# A nanobody interface with a bacterial RelE/StbE toxin

The starting design was a 124-residue nanobody, modelled against strands and adjoining loops and helices of a bacterial RelE/StbE family addiction module toxin.

Target sequence: MRFLYSKNAQKQFKKLDSAIQKRIKDYTQELQKLENPRKRGKALAGNLSGFWRYRVGDYRIICEIIDSELIIYAINITHRSRAYQ

Starting binder: QVQLQESGGGLVQAGGSLRLSCATSTHTSNSKAMAWFRQAPGKEREFVAVLSLIDGSTDYANSVKNRFTISRDNAKNTVYLQMNSLKPEDTAVYYCAASRYLYRARSTSGMDNWGQGTQVTVSS

Co-folded model of the target and the binder:
């Protein structure tokens, strides 16, 4: 599957330091190789039902998984302590 | 089925304002985005504005940025397009649309449902 970023997620990614940017890139490259991208991460519930969450270090990546298009679409990248749970 | 009905179109002088409304049916539970598109005579339908129903974020075409505002009223299941500082080039049929994905919510091909359109005419 391909891993793509929304404009919002691209802006959030660009604000990260280079070390975490590299870790996210490495993680998403491995994620794209999975036959089932849902073997990692967790489903979200409540108002985010139907979204998937991955973690890289202290950051959460919230995604849509569009199975018909073979796309994992990141919509949000935030520090887990600042997500305001 | 999702039903979208636009209203608020009309004739307005350049520099004026209009507010378009898009009423949605109660069957929009799978929609993640609402958008406005427009089509001028002889041109293709183009993106105007999008609102995420998930986090409330918005985005705009460069040609309307800072003049148009997309918003919603959750109590009425209604999405609005406030159009200020209207120009003759804003003359078009305006369409409300809904998508079940945030992916490609700026593209006509990403929309699952369309309204029938409302005419906006801006005279100089």
């Amino acid at each position: 599957m391909r891993f793509l970023y929304s404009k919002n997620a691209q802006k959030q990614f660009k604000k990260l330091d280079s070390a975490i940017q590299k870790r996210i890139k490495d993680y998403t490259q491995e994620l794209q190789k999975l036959e089932n991208p849902r073997k990692r991460g967790k489903a979200l519930a409540g108002n985010l039902s139907g979204f998937w969450r991955y973690r890289v270090g202290d950051y959460r990546i919230i995604c849509e998984i569009i199975d018909s298009e073979l796309i994992i679409y990141a919509i949000n990248i935030t520090h887990r302590s600042r997500a305001y749970q | 089925q999702v039903q979208l009905q636009e209203s608020g179109g009309g004739l307005v002088q350049a520099g004026g304002s209009l507010r378009l409304s898009c009423a949605t049916s109660t069957h929009t539970s799978n929609s993640k985005a609402m958008a406005w598109f427009r089509q001028a005579p002889g041109k293709e339908r183009e993106f105007v504005a999008v609102l995420s129903l998930i986090d409330g974020s918005t985005d705009y075409a460069n040609s309307v940025k800072n003049r148009f505002t997309i918003s919603r009223d959750n109590a009425k299941n209604t999405v609005y397009l406030q159009m200020n500082s209207l120009k003759p080039e804003d003359t078009a049929v305006y369409y409300c649309a809904a998508s079940r994905y945030l992916y490609r919510a700026r593209s006509t091909s990403g929309m699952d449902n369309w309204g029938q359109g409302t005419q906006v005419t801006v005279s100089s």

CDR3 supplied most of the interface. Binder Tyr101, Leu102 and Tyr103 covered a largely hydrophobic surface around target Glu64, while binder Arg104 paired with target Glu69. Binder Lys32 in CDR1 and Ile54 in CDR2 both rested on target Phe51. Numbering is sequential along each chain and follows no antibody scheme.

Every structure and binding outcome described here was computed rather than measured. A script chose the swaps and applied them to the incumbent, the best design at that point.

## CDR3 and its CDR1 neighbour

The first design changed binder arginine 106 to serine, replacing a CDR3 side chain that lay near target Lys7. Benchmarked against the incumbent, it ranked higher for predicted binding and was carried forward. Ser106 made no lasting contact, while binder Lys32 gained a hydrogen bond to the backbone of target Gly50. The benefit probably came from relieving repulsion between neighbouring positive charges.

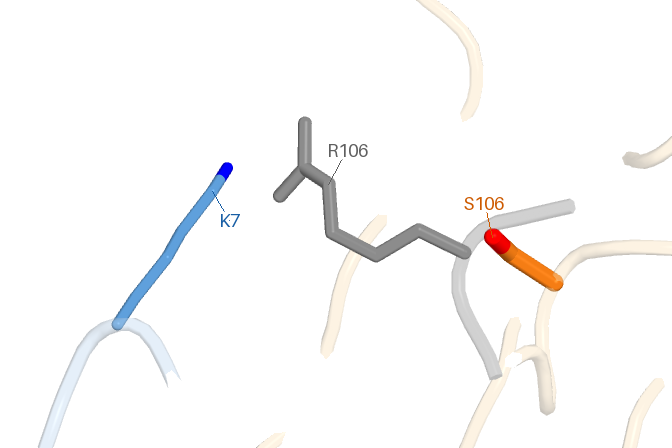
Arginine 106 to serine beside target Lys7, with the old side chain gray, the new one orange and the target blue. Only one of the repeated predictions is pictured each time, with dashes for its possible hydrogen bonds; the description keeps to bonds found in a majority of the models.

The next design changed lysine 32 to tyrosine and tyrosine 101 to tryptophan. On the target, the lysine had touched Phe51, bonded to the Gly50 backbone and formed a salt bridge with Glu64; the tyrosine had lain against Glu64 and Ile66. The predicted effect was to weaken binding greatly. No reliable pose emerged, so crowding and loss of the salt bridge remained only possible explanations.

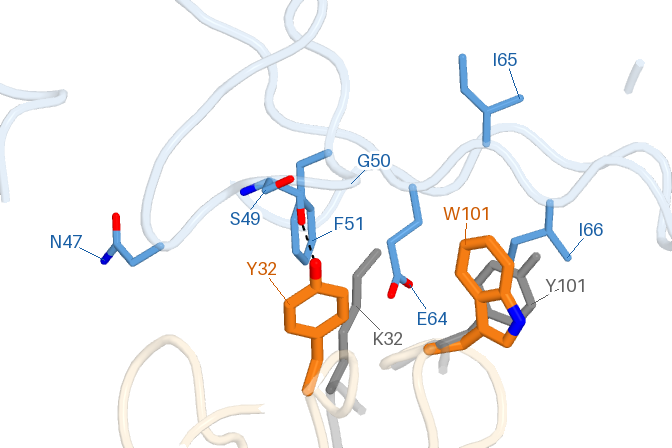
Lysine 32 to tyrosine and tyrosine 101 to tryptophan, with target Phe51, Glu64 and Ile66.

Changing tyrosine 103 to arginine replaced a residue that packed against target Leu4, Ile66, Ile71 and Tyr73 and bonded through its backbone to Glu64. Introducing this swap sharply decreased the computed affinity. The binder could not be placed with confidence, plausibly because a flexible, charged side chain was a poor substitute for a ring on this hydrophobic patch.

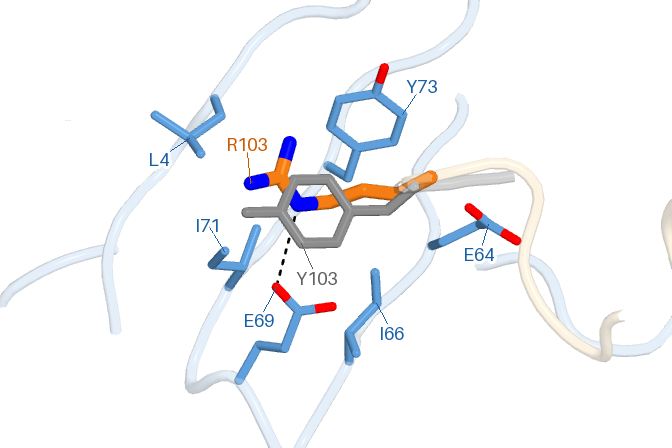
Tyrosine 103 to arginine, with target Leu4, Ile66, Ile71 and Tyr73.

Lysine 32 to tyrosine was then paired with arginine 104 to lysine. The old lysine had contacted target Gly50, Phe51 and Glu64, and the arginine had formed a salt bridge with target Glu69. Per the model, the pair probably impaired recognition. The pose was uncertain, and although both designs carrying binder Tyr32 had lost ground, neither isolated it.

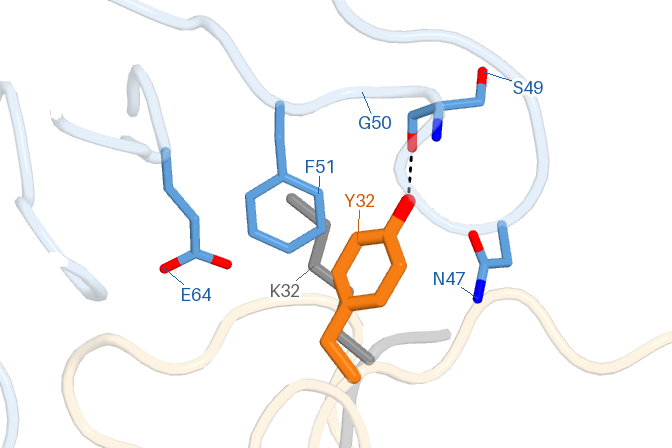
Lysine 32 to tyrosine, with target Gly50, Phe51 and Glu64.

Another design changed tyrosine 101 to asparagine and tyrosine 103 to glutamate, replacing rings that shared target Ile66 and covered the surface around it. With these swaps, the binder was expected to bind far less tightly. No dependable pose was available, but exchanging aromatic packing for polar groups, one of them acidic and near target Glu64 and Glu69, was a likely cause.

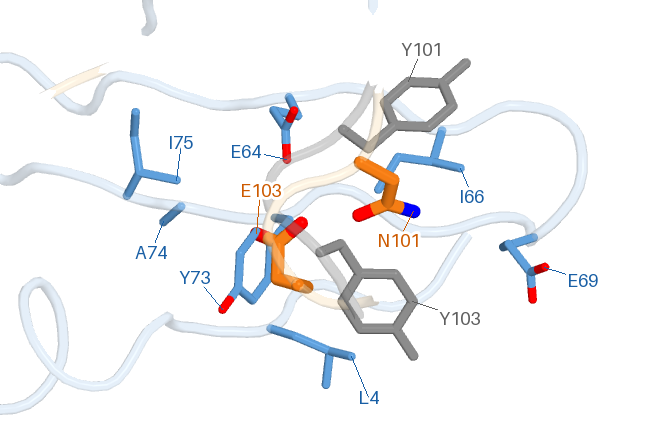
Tyrosine 103 to glutamate and tyrosine 101 to asparagine, laid onto the earlier design's pose, with target Glu64, Ile66, Glu69 and Tyr73.

## CDR2 and the central strands

In CDR2, aspartate 55 to tryptophan and serine 57 to tyrosine replaced residues with no persistent target contact. Against the incumbent, this design ranked higher for predicted binding, and both swaps were kept. Binder Trp55 settled against target Leu48, Phe51, Ile62, Ile75 and Asn76, while binder Tyr57 lay on target Asn8 and hydrogen-bonded to Asn8 and Asn76. The newly covered surface apparently outweighed the loss of the bonds from binder Lys32 to target Gly50 and Glu64.

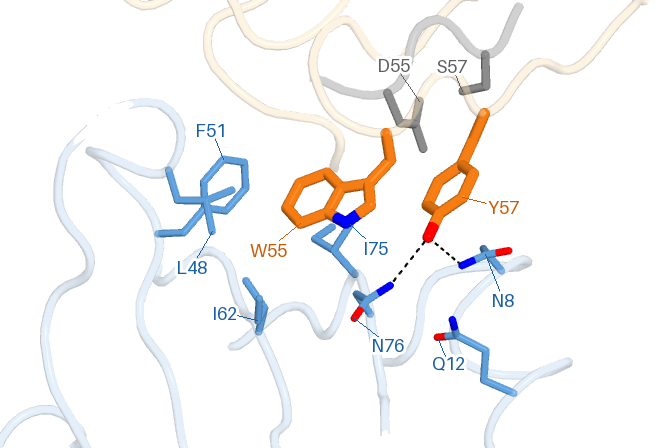
Aspartate 55 to tryptophan and serine 57 to tyrosine, with target Asn8, Leu48, Phe51, Ile62, Ile75 and Asn76.

Tyrosine 57 to phenylalanine came next, with leucine 102 to serine. The tyrosine had bonded to target Asn8 and Asn76; the leucine had packed against target Glu64 and Ile75. Their modelled effect was to weaken binding severely. Binder Phe57 still touched target Asn8 but lacked the hydrogen bonds, while binder Ser102 kept a backbone bond to target Glu64 and traded its packing for further hydrogen bonding there. Either loss could have been responsible.

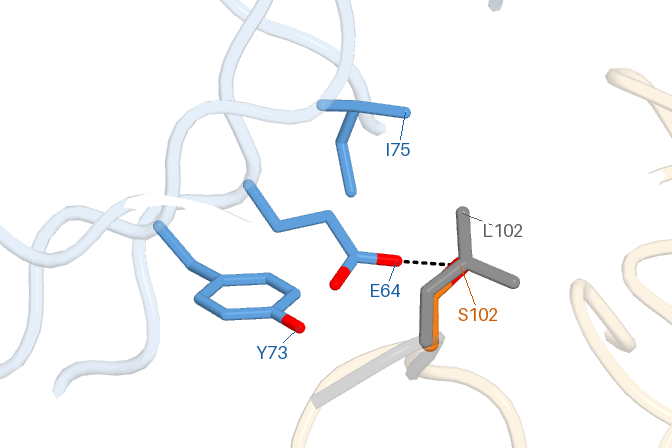
Leucine 102 to serine, with target Glu64, Tyr73 and Ile75.

The following design changed tyrosine 57 to serine and aspartate 59 to phenylalanine. In the incumbent, the tyrosine engaged target Asn8 and Asn76, and the aspartate formed a salt bridge with target Lys7. Introducing the pair greatly decreased predicted affinity. The model found no convincing arrangement, perhaps because CDR2 had given up both sets of polar contacts.

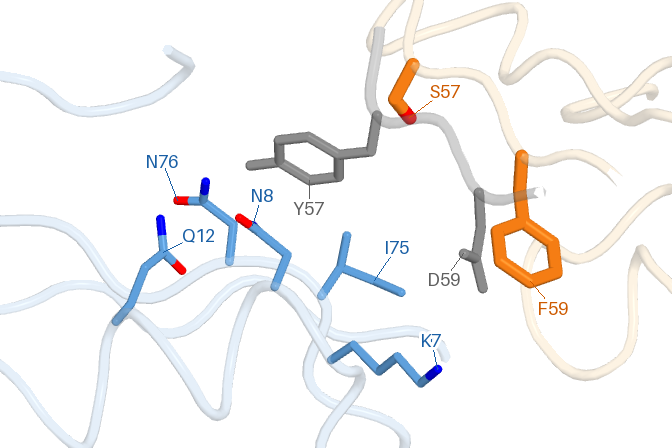
Tyrosine 57 to serine and aspartate 59 to phenylalanine, with target Lys7, Asn8 and Asn76.

## Along the CDR3 loop

Tyrosine 101 to serine removed a ring that lay against target Glu64 and Ile66. Per the model, this probably enhanced recognition, and the design became the incumbent. Binder Ser101 hydrogen-bonded to target Glu64, and binder Arg104 regained its salt bridge with target Glu69. Meanwhile, target Glu64 lost its packing with binder Leu102 and its bond to the binder Tyr103 backbone. A small hydroxyl-bearing residue may have suited the carboxylate better than a bulky ring.

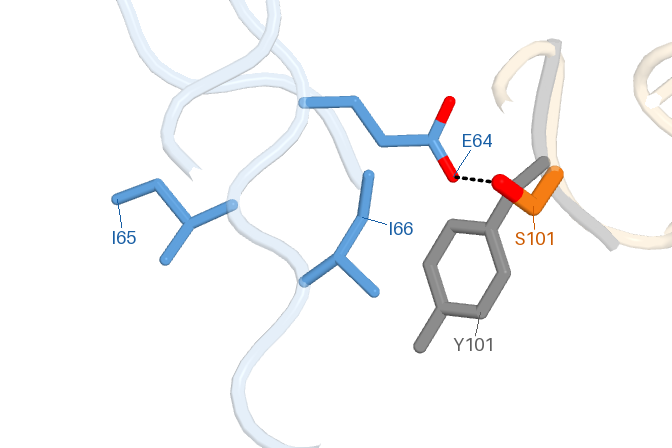
Tyrosine 101 to serine, with target Glu64, Ile65 and Ile66.

Threonine 108 to valine altered a CDR3 position that had no stable contact with the toxin. With this swap, the binder was expected to bind about as tightly, and the incumbent stayed. The valine also made no lasting contact, which presumably explained the indifference.

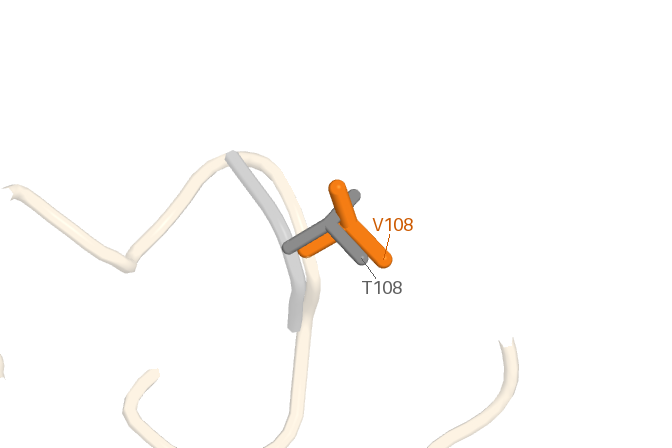
Threonine 108 to valine, with no target residue near enough to draw.

Serine 101 to glutamate was combined with tyrosine 103 to asparagine. The serine had bonded to target Glu64, and the tyrosine had covered target Ile66, Glu69, Ile71 and Tyr73. Compared with the incumbent, the design ranked far lower for predicted binding. Its placement was unresolved; repulsion from target Glu64 and loss of aromatic packing were both plausible causes.

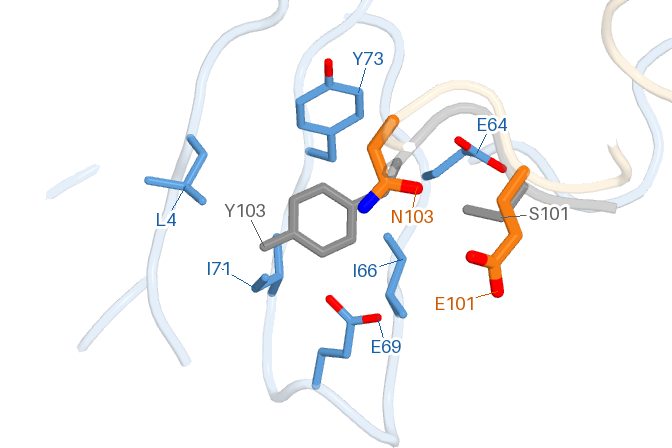
Tyrosine 103 to asparagine and serine 101 to glutamate, with target Glu64, Ile66, Ile71 and Tyr73.

## Around target Lys7, Phe51 and Tyr73

The next swaps were isoleucine 54 to alanine and aspartate 59 to asparagine. The isoleucine had only grazed target Asn47, Leu48 and Phe51, whereas the aspartate had packed and formed a salt bridge with target Lys7. The computed effect was to weaken binding. Binder Ala54 brushed the same residues, but binder Asn59 scarcely reached the lysine. The lost charge pair was the more visible explanation, although neither swap was tested alone.

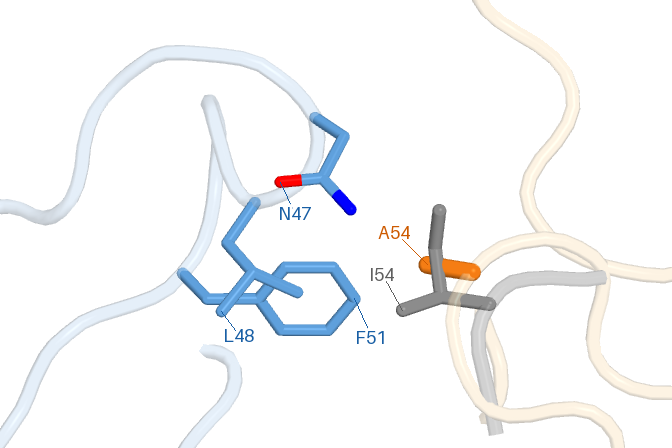
Isoleucine 54 to alanine, with target Asn47, Leu48 and Phe51.

Lysine 32 to leucine and leucine 102 to tyrosine replaced residues that shared target Phe51, the former also packing against target Glu64 and the latter against Ile75. Introducing them decreased the modelled affinity. Binder Leu32 retained only target Phe51, while binder Tyr102 lost that residue but kept target Ile75 and its backbone bond to Glu64. Hydrogen bonds gained by binder Tyr103 and Arg104 apparently did not offset the reduced packing.

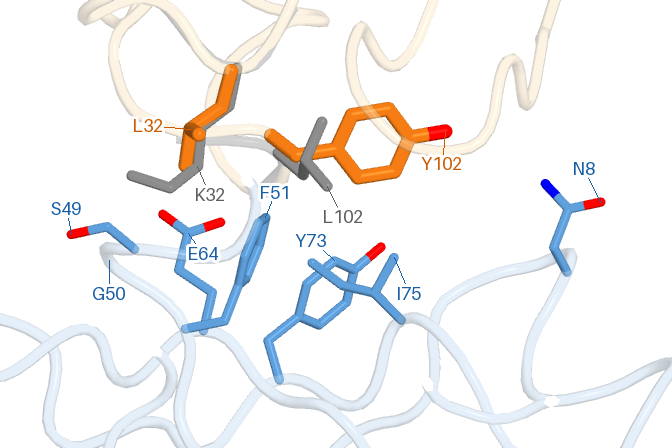
Leucine 102 to tyrosine and lysine 32 to leucine, with target Phe51, Glu64 and Ile75.

Aspartate 59 to glutamate lengthened the partner of target Lys7, while tyrosine 103 to valine shortened the residue covering target Ile66, Glu69, Ile71 and Tyr73. Per the model, the combination probably impaired recognition severely. Binder Glu59 merely skimmed target Lys7 and Asn8. Binder Val103 contacted target Glu64, Ile66 and Tyr73 but no longer reached Glu69 or Ile71. Preserving charge or hydrophobicity seemed insufficient when the reach of the side chains changed.

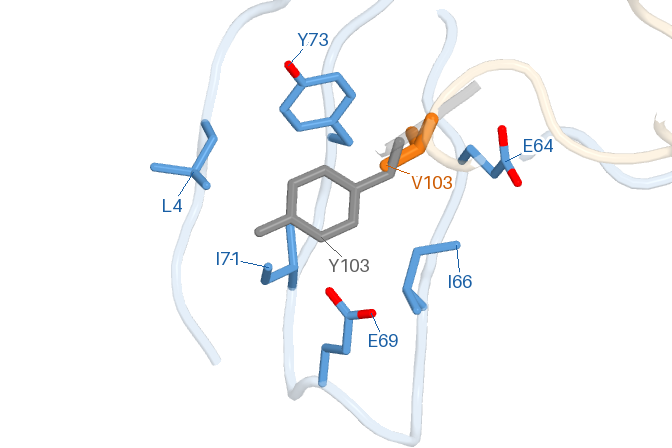
Tyrosine 103 to valine, with target Glu64, Ile66, Ile71 and Tyr73.

Leucine 102 to isoleucine was tried with threonine 108 to valine. The leucine had touched target Phe51 and Ile75 and bonded through its backbone to Glu64; the threonine had no regular partner. With both swaps, the binder was expected to bind more tightly, and both were retained. Binder Ile102 kept the same partners and Val108 remained unengaged. Binder Tyr103 gained hydrogen bonds to target Glu64 and Glu69, and binder Lys32 traded packing on target Glu64 for a bond to the Ser49 backbone. Because the valine alone had been neutral, the isoleucine probably accounted for the gain, perhaps by subtly reseating the loop.

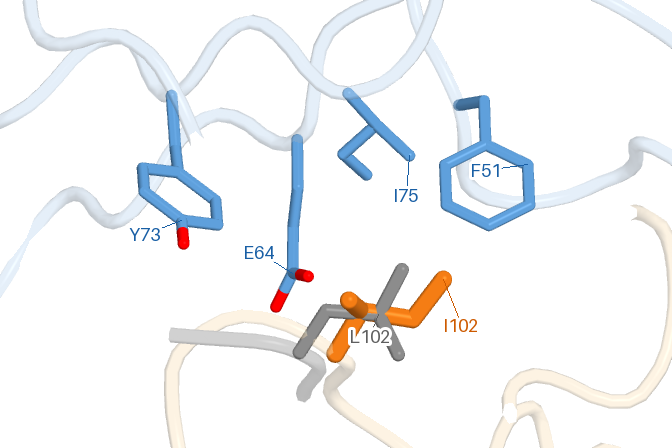
Leucine 102 to isoleucine, with target Phe51, Glu64, Tyr73 and Ile75.

## The CDR2 face and the acidic edge

Tryptophan 55 to aspartate restored the original residue where the indole had covered target Leu48, Phe51, Ile62, Ile75 and Asn76. Benchmarked against the incumbent, this design ranked lower for predicted binding. Binder Asp55 hydrogen-bonded to target Asn8 instead, and binder Tyr57 lost its bonds to target Gln12 and Asn76. Although binder Ile54 now reached target Ile75, the result suggested that the tryptophan contributed in its own right, through packing and possibly by steadying its neighbours.

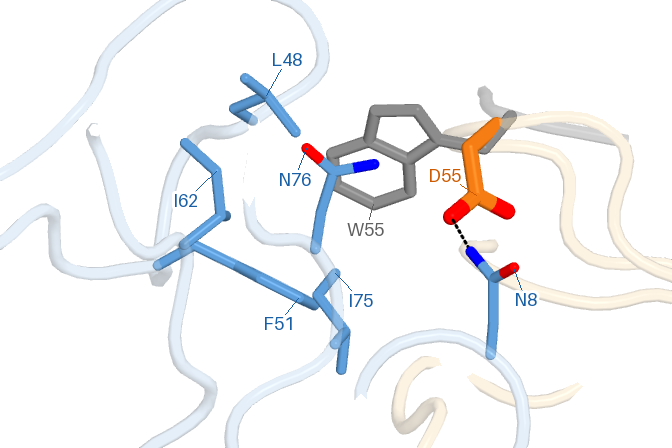
Tryptophan 55 to aspartate, with target Asn8, Leu48, Phe51, Ile62 and Ile75.

Aspartate 59 to glycine and serine 101 to histidine replaced the partners of target Lys7 and Glu64, respectively. Their predicted effect was to weaken binding greatly. Binder Gly59 held no contact, His101 packed against target Glu64 and Ile66 without the serine's hydrogen bond, and binder Arg104 lost a bond to target Ser68. Missing polar interactions at either site could have explained the decline.

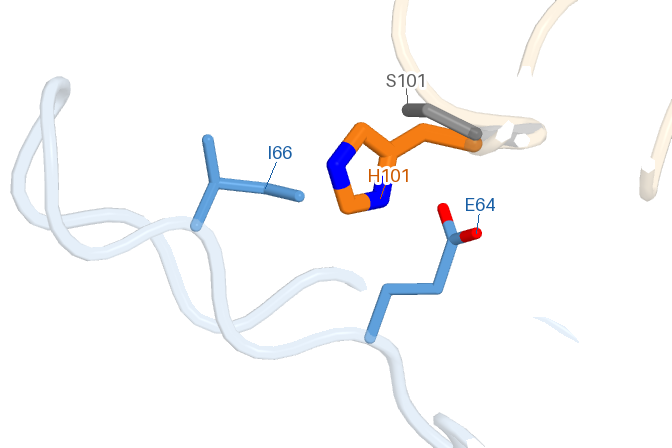
Serine 101 to histidine, with target Glu64 and Ile66.

Tyrosine 103 to threonine was paired with arginine 104 to tyrosine. The old tyrosine had covered target Ile66, Ile71 and Tyr73 and bonded to Glu64 and Glu69; the arginine had engaged target Ser68 and Glu69. Introducing these swaps sharply decreased the expected affinity. Binder Thr103 bonded to target Glu64 but packed only against Tyr73, and binder Tyr104 lay on target Ile66. Reduced hydrophobic coverage and the lost salt bridge were both likely contributors.

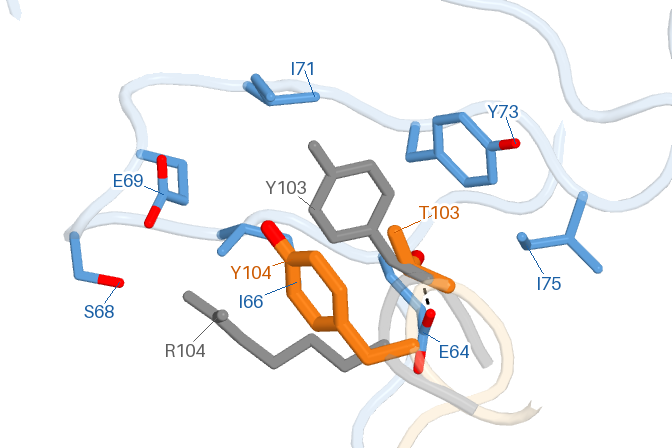
Tyrosine 103 to threonine and arginine 104 to tyrosine, with target Ile66, Ser68, Glu69, Ile71 and Tyr73.

## The interface as a whole

The best design overall carried Trp55, Tyr57, Ser101, Ile102, Ser106 and Val108. It ranked far above the starting nanobody for predicted binding, and its interface was modelled with confidence.

Final binder: QVQLQESGGGLVQAGGSLRLSCATSTHTSNSKAMAWFRQAPGKEREFVAVLSLIWGYTDYANSVKNRFTISRDNAKNTVYLQMNSLKPEDTAVYYCAASRSIYRASSVSGMDNWGQGTQVTVSS

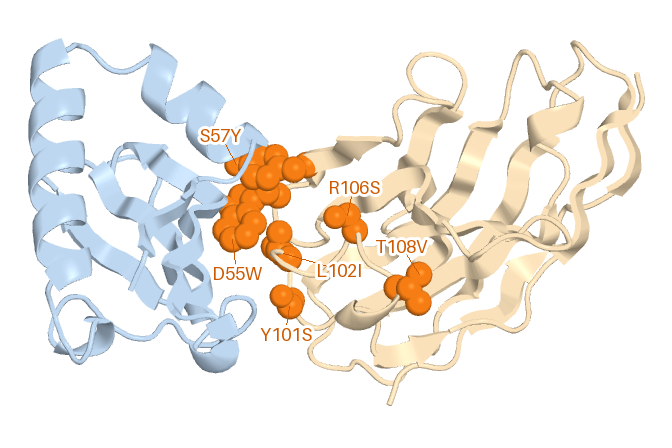
The final complex, with the target pale blue, the binder pale orange and side chains that differ from the start as orange spheres.

The predictions favored a binder that covered two hydrophobic patches. Tryptophan at binder position 55 and isoleucine at 102 suited the patch around target Phe51 and Ile75, while tyrosine at binder position 103 suited the one formed by target Ile66, Ile71 and Tyr73. Every design that replaced this tyrosine fared far worse, although only arginine was tested alone.

Around these patches, the preferred binder offered closely matched polar partners: Tyr57 for target Gln12 and Asn76, Asp59 for target Lys7, a small Ser101 for target Glu64, and Arg104 for target Ser68 and Glu69. It also retained Lys32 beside target Phe51. Support for binder positions 32, 57, 59 and 104 came only from combined swaps and was therefore less certain.

The predictions argued against arginine at binder position 106, near target Lys7, and against charged replacements for the binder's rings at 55 and 103. More tentatively, they disfavored bulky residues at 101, serine or tyrosine at 102, and changes to the length or charge of the aspartate at 59.